# Changing a minibinder against an Ixodes salivary lipocalin

A phenylalanine on a strand of this tick protein, a salivary lipocalin from Ixodes, is the landmark of the site. Around it lie other nonpolar side chains, along with loops carrying serine and threonine. The binder is a helical miniprotein of 63 residues.

Target sequence: MQRTCLLVVTTWFFGVTRIKCDGHIPVEDDPQYSEFQHPEKLLGGTETYYMMYRTYHTGSTIRCISSTVLCTYGNGTYLNRFGARLTNSTIAFDLPVALTTTEGHNTPNAMLHKTSPVDKNDTLFILMYLEPNRTCAVLRVPSEKNGCSLFVQEKFADEKVPTKCADIYRNNCPNVTNILYESSCRNKTREST

Starting binder sequence: QSFADMSPAMQKLVRALAKKMKAGGEVDLQELLAEHPDEEAQKDFMSLLFDVNARVVEELAAQ

This is the structural model for those sequences.
Amino acid sequence: MQRTCLLVVTTWFFGVTRIKCDGHIPVEDDPQYSEFQHPEKLLGGTETYYMMYRTYHTGSTIRCISSTVLCTYGNGTYLNRFGARLTNSTIAFDLPVALTTTEGHNTPNAMLHKTSPVDKNDTLFILMYLEPNRTCAVLRVPSEKNGCSLFVQEKFADEKVPTKCADIYRNNCPNVTNILYESSCRNKTREST
Amino acid sequence: QSFADMSPAMQKLVRALAKKMKAGGEVDLQELLAEHPDEEAQKDFMSLLFDVNARVVEELAAQ
């Protein structure tokens, strides 16, 4: 017997939860995960995060993608320094990041920012999971075919990816892993030999 | 894509990046782009860096 899709709507003081076909809810919209989905906590420090891997742009040779909060404007916007390694040098650019709220959420759960200085439009990055100690985070990128990226703080980037972030990625993201991090990323200028 | 096939504005951008790479340290990409305001060249240049392959810049920087 095949399952039928059920739409369950409860409209009481305690909230409304929608159940999709087969009862599956994306983790980014799962109320049980809402406490891990506060991007102001991710942006609340000045630690550098490295993108360890992502599901998208698998043909790219770019490595060592990083982000660091430089300051806050105090209105839910921040200035972040984005870095990447080009051959033997780190290139960097500073772009604003804005908190935003996606449908079904009542507090900010996502970020809007450009991915290069020449982009005209922002890209939406939804926080799927932030470790309470802020060591790692997993982002959904709807515009990249609902792809994902996983970030780890610089000082932990040479260690095993924390199990919970790795599990969130594996269980909720396209089955692709394009690795961008290597230990040489923490040397801002990589030299031959 | 070879250097010779690039527009003159894009060639200037690629040479400027190569010069900054030779100087060492971190390259401020916003400063570089502000010095070369041709939007078409900027778009092609950013695509070269992030989506394709910046080997041509590496070769120039090594000279």

Every structure and binding outcome here comes from computation rather than experiment.

## 1. Leu49Asp

Leu49Asp, in the binder's third helix, is predicted to strongly disfavor binding. Leucine rests against target Leu86, whereas the mutant cannot be placed reliably on the target. A charge on this nonpolar surface is probably costly. The starting design remains the current lead.

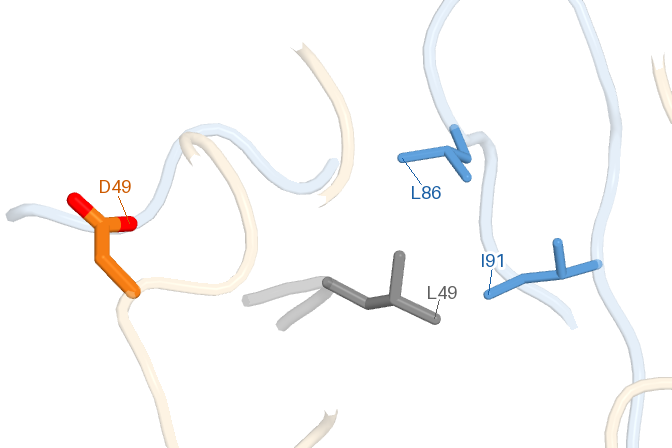
Leu49Asp is overlaid on the earlier pose near target Leu86 and Ile91, with the old side chain gray, the new one orange and target residues blue. Only one of the repeated predictions is pictured each time, with dashes for its possible hydrogen bonds; the text follows the consensus of the predictions, so the two can differ.

## 2. Leu48Met and Asp51Tyr

With Leu48Met and Asp51Tyr together in the third helix, predicted binding improves. Neither original residue holds a lasting contact, nor does Met48. Tyr51, however, lies against target His57 and hydrogen-bonds to target Thr115, while binder Gln42 gains contact with target Val118. Tyrosine's ring and hydroxyl make it the likelier contributor, but neither change is tested alone. Both enter the current lead.

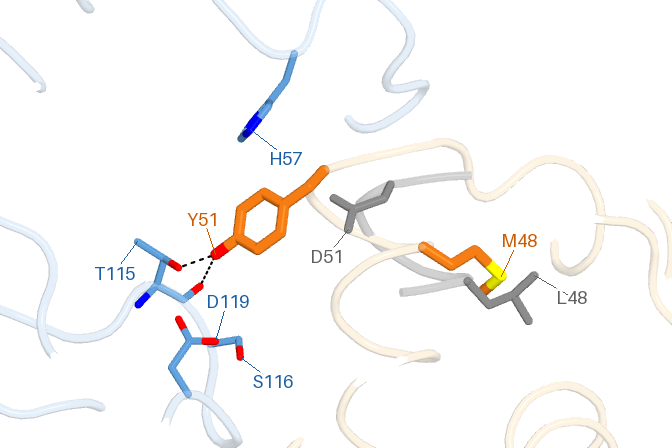
Asp51Tyr and Leu48Met appear with target His57, Thr115, Ser116 and Asp119.

## 3. Val56Pro

For the Val56Pro mutant, computed affinity holds about steady. Neither residue engages the target from this spot in the fourth helix, and proline's tendency to disturb helices has no evident cost here. The change is not kept.

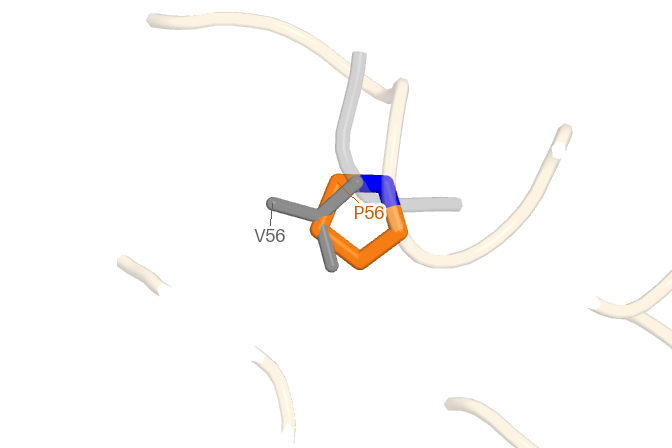
Val56Pro is shown with no target residue close enough to draw.

## 4. Glu58Ile

Modelled binding under Glu58Ile is improved. In the fourth helix, glutamate only grazes target Thr61, Leu86 and Thr87, while isoleucine settles against all three. Its branched hydrocarbon plausibly suits the leucine and the threonine methyl groups better than a carboxylate does. Ile58 joins the current lead.

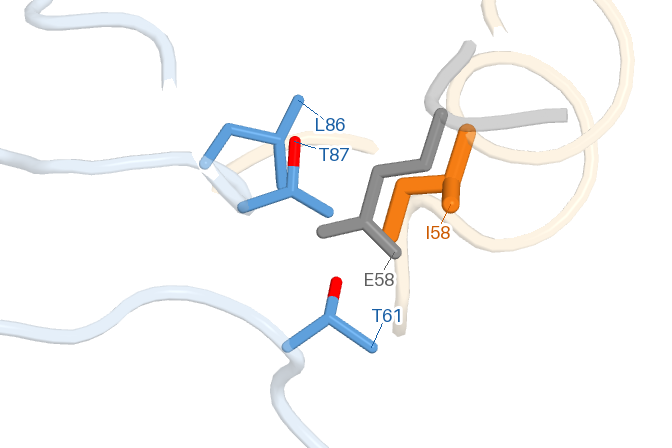
Glu58Ile appears beside target Thr61, Leu86 and Thr87.

## 5. Ala54Glu

With Ala54Glu included, the binder is expected to fall far behind the current lead. This fourth-helix alanine touches target Leu86 and hydrogen-bonds through its backbone to target Thr61. Glutamate still meets both, but binder Val52 loses its backbone bond to target Ser60, and binder Ile58 leaves Thr61. The larger, charged residue seems to displace its neighbors, and alanine stays.

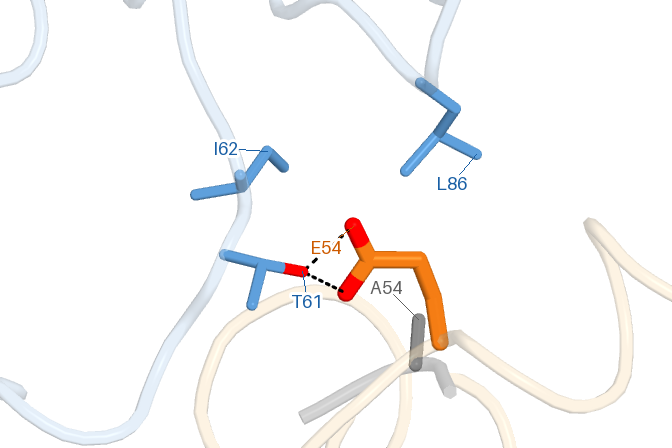
Ala54Glu is drawn with target Thr61, Ile62 and Leu86.

## 6. Ser2Lys

The Ser2Lys mutant's affinity is estimated to be higher than that of the current lead. In this loop at the start of the binder, neither residue makes a persistent target contact, so the contacts do not explain the gain. Lys2 is carried forward.

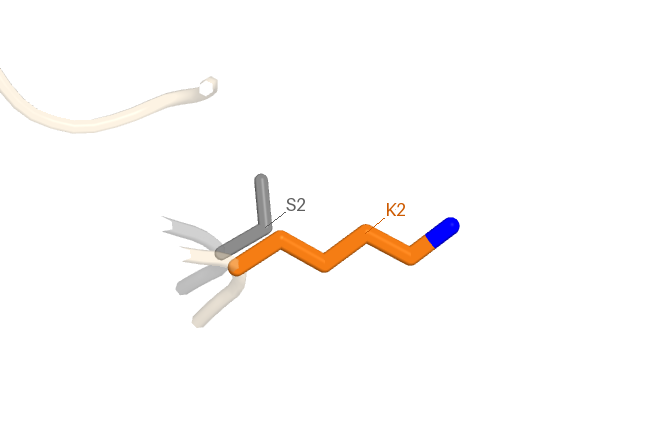
Ser2Lys is shown with no target residue within drawing distance.

## 7. Val52Gly

Val52Gly, at the end of the third helix, has a roughly neutral influence on predicted binding. Valine's backbone bonds to target Ser60, and glycine's to target Thr61 instead. Binder Asn53 and Val57 also pick up target Thr61 and Leu86, respectively. These shifts may balance out, and the current lead keeps valine.

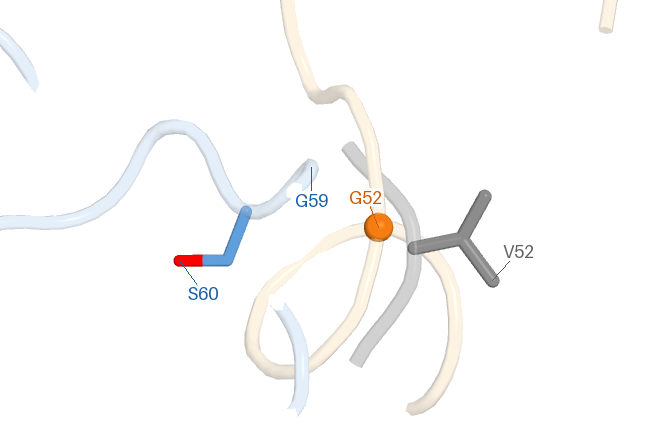
Val52Gly appears next to target Gly59 and Ser60.

## 8. Gln30Asn

With Gln30Asn, computed binding suffers greatly. From the second helix, glutamine touches target Phe93 and Pro117 and hydrogen-bonds to the backbone of target Asp94. Asparagine, one carbon shorter, loses only the Pro117 contact. Glutamine's exact fit may matter, though one lost contact is a thin explanation for so large a drop. Gln30 stays.

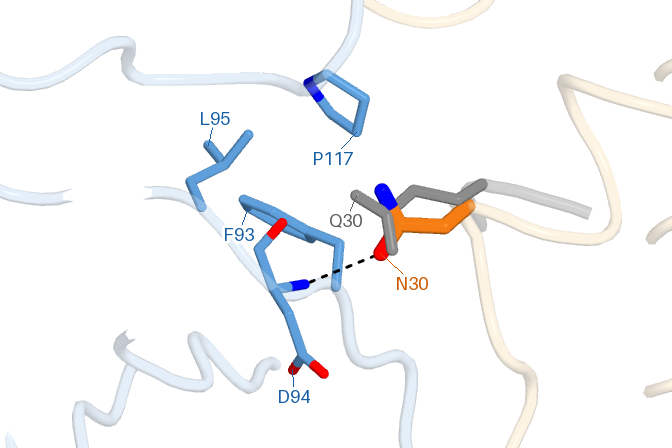
Gln30Asn is drawn with target Phe93, Asp94, Leu95 and Pro117.

## 9. Phe50Ile

For the Phe50Ile mutant, predicted affinity declines. This third-helix phenylalanine fits against target Ile62, Phe93 and Ser116, with its backbone bonded to target Ser60. Isoleucine retains the two serines but misses both nonpolar partners, and binder Leu29 loses target Pro117. A large nonpolar ring appears to fill this space better, and Phe50 is retained.

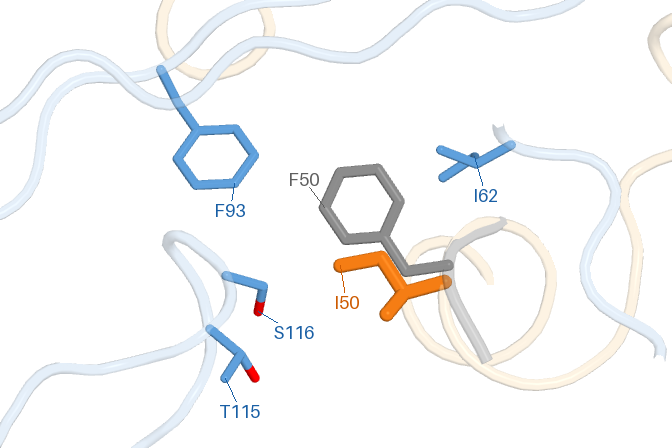
Phe50Ile appears among target Ile62, Phe93, Thr115 and Ser116.

## 10. Ile58Glu

Modelled binding under Ile58Glu is impaired. The restored glutamate touches and hydrogen-bonds to target Thr87 but gives up target Thr61 and Leu86. Elsewhere, binder Asn53 gains target Thr61, and binder Leu49 loses target Ile91. The reversal suggests that broad nonpolar contact is worth more here than a hydrogen bond. Ile58 stays.

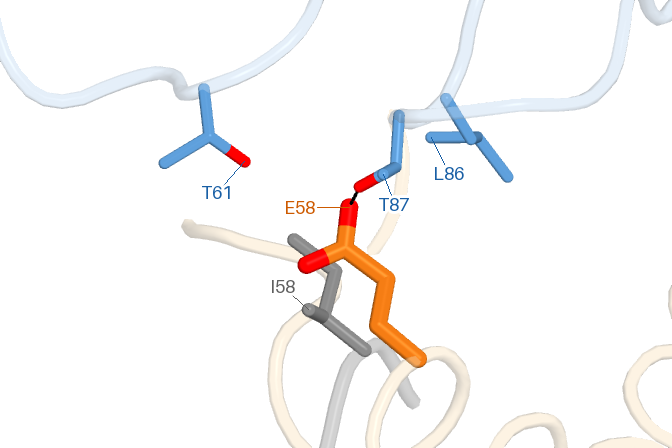
Ile58Glu is shown beside target Thr61, Leu86 and Thr87.

## 11. Gln30Trp

A binder carrying Gln30Trp is expected to trail the current lead by a wide margin. Like glutamine, tryptophan touches target Phe93 and Pro117 and bonds to the backbone of target Asp94, so the contacts leave the loss unexplained. Taken with asparagine, it suggests a position sensitive to size and shape. The change is dropped.

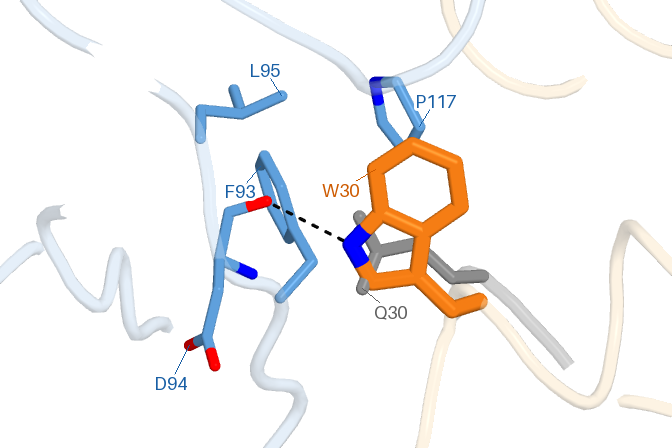
Gln30Trp appears with target Phe93, Asp94, Leu95 and Pro117.

## 12. Asn53Gln

The Asn53Gln mutant's affinity is estimated to be far below that of the current lead. In the loop between the third and fourth helices, asparagine just brushes target Gly59 and Thr61, while glutamine makes fuller contact with Thr61. That does not account for the decline, but it shows that more contact need not mean a better prediction. Asn53 remains.

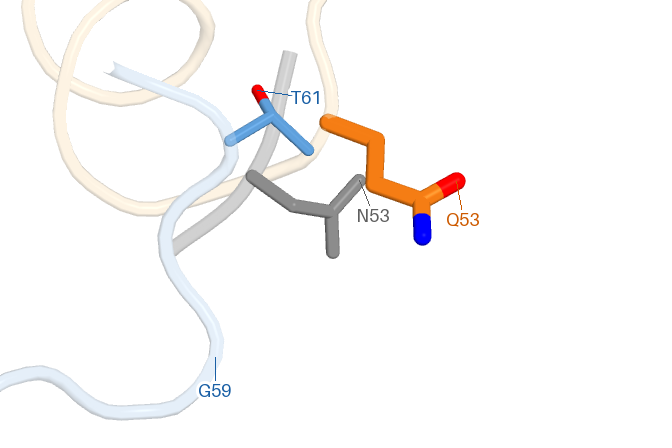
Asn53Gln is drawn near target Gly59 and Thr61.

## 13. Tyr51Pro

Tyr51Pro, within the binding region, is predicted to disfavor binding severely. Tyrosine engages target His57 and Thr115, while the proline mutant has no dependable modelled position on the target. Proline removes the aromatic ring and hydroxyl and may also distort the third helix. Tyr51 is kept.

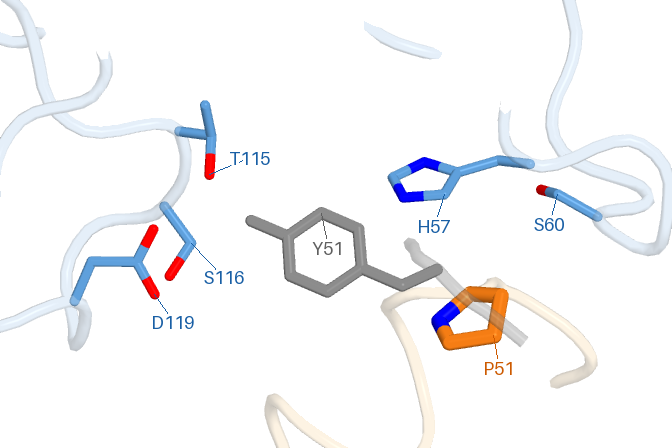
Tyr51Pro is shown with target His57, Ser60, Thr115, Ser116 and Asp119.

## 14. Leu17Phe and Gln42Leu

With Leu17Phe and Gln42Leu combined, computed binding suffers badly. In the first helix, Leu17 skims target Leu86, whereas Phe17 leans on target Ile91, which binder Val27 no longer touches. In the third helix, position 42 meets target Val118 either way. The new ring may crowd out Val27, but the two changes cannot be judged separately. Neither is kept.

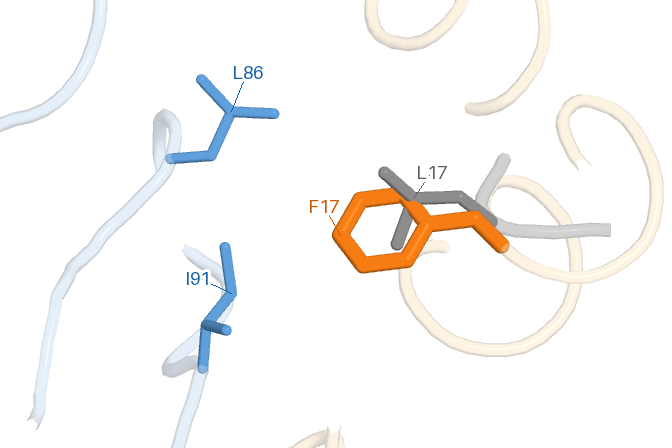
Leu17Phe appears beside target Leu86 and Ile91.

## 15. Phe50His

For the Phe50His mutant, predicted affinity falls sharply. Histidine gives up phenylalanine's packing against target Ile62, Phe93 and Ser116, and only grazes target His57, Ser60 and Thr115. Binder Leu49 loses target Ile91, and binder Tyr51 and Ala54 lose their hydrogen bonds to the target, although binder Met21 gains one to target Ser89. A smaller, polar ring seems an even poorer substitute than nonpolar isoleucine. Phe50 stays.

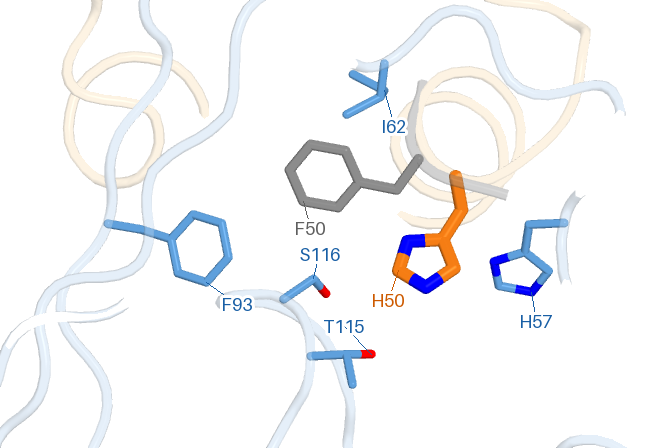
Phe50His is drawn among target His57, Ile62, Phe93, Thr115 and Ser116.

## 16. Leu33Phe

Modelled binding under Leu33Phe is greatly impaired. Both residues reach target Pro117 and Val118 from the second helix, but their neighbors rearrange. Binder Met46 replaces binder Leu29 at Pro117, and binder Phe50 trades target Ser116 for Ala84. The extra bulk probably upsets the surrounding fit, and leucine is retained.

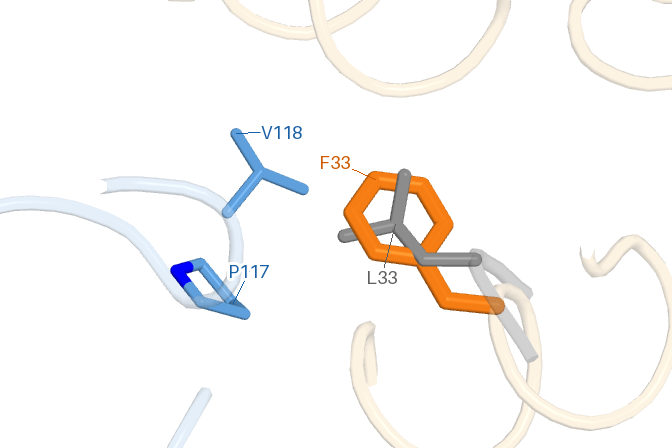
Leu33Phe appears next to target Pro117 and Val118.

## The resulting design

The best design carries Ser2Lys, Leu48Met, Asp51Tyr and Glu58Ile. It is predicted to bind far better than the starting design, and its interface is modelled with confidence.

Final binder sequence: QKFADMSPAMQKLVRALAKKMKAGGEVDLQELLAEHPDEEAQKDFMSMLFYVNARVVIELAAQ

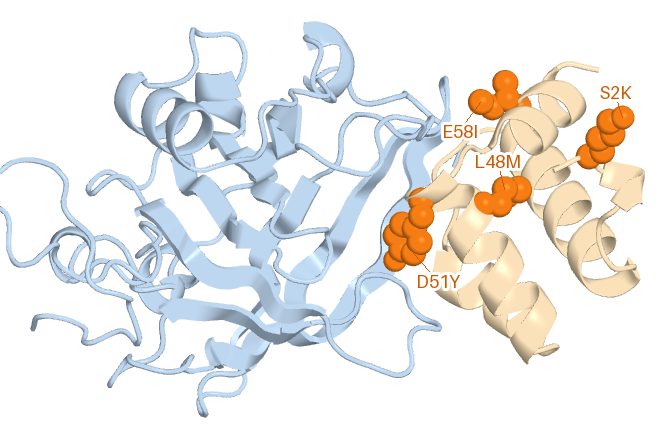
The whole final complex shows the target in pale blue, the binder in pale orange and the side chains that differ from the start as orange spheres.

## What this target wants from a binder

The predictions favor closely fitted nonpolar side chains supported by backbone hydrogen bonds. Binder Val27 and Leu29 pair with the target strand at Thr90 and Ala92, while the backbones of binder Phe50, Val52 and Ala54 hold the target loop at Ser60 and Thr61.

Among the side chains tried, they favor phenylalanine at binder position 50 against target Ile62 and Phe93, leucine at 49 against target Ile91, and leucine at 33 against target Pro117 and Val118. Isoleucine suits position 58, over target Thr61, Leu86 and Thr87, and tyrosine at 51 bridges target His57 and Thr115. They also prefer binder Gln30, Asn53 and the small Ala54, along with Lys2 for reasons the contacts do not reveal.

The predictions argue against acidic residues at binder positions 49, 54 and 58, proline at 51, a smaller or polar residue at 50, and extra bulk at 33 or 53. They likewise disfavor shortening or enlarging Gln30, and pairing Leu17Phe with Gln42Leu.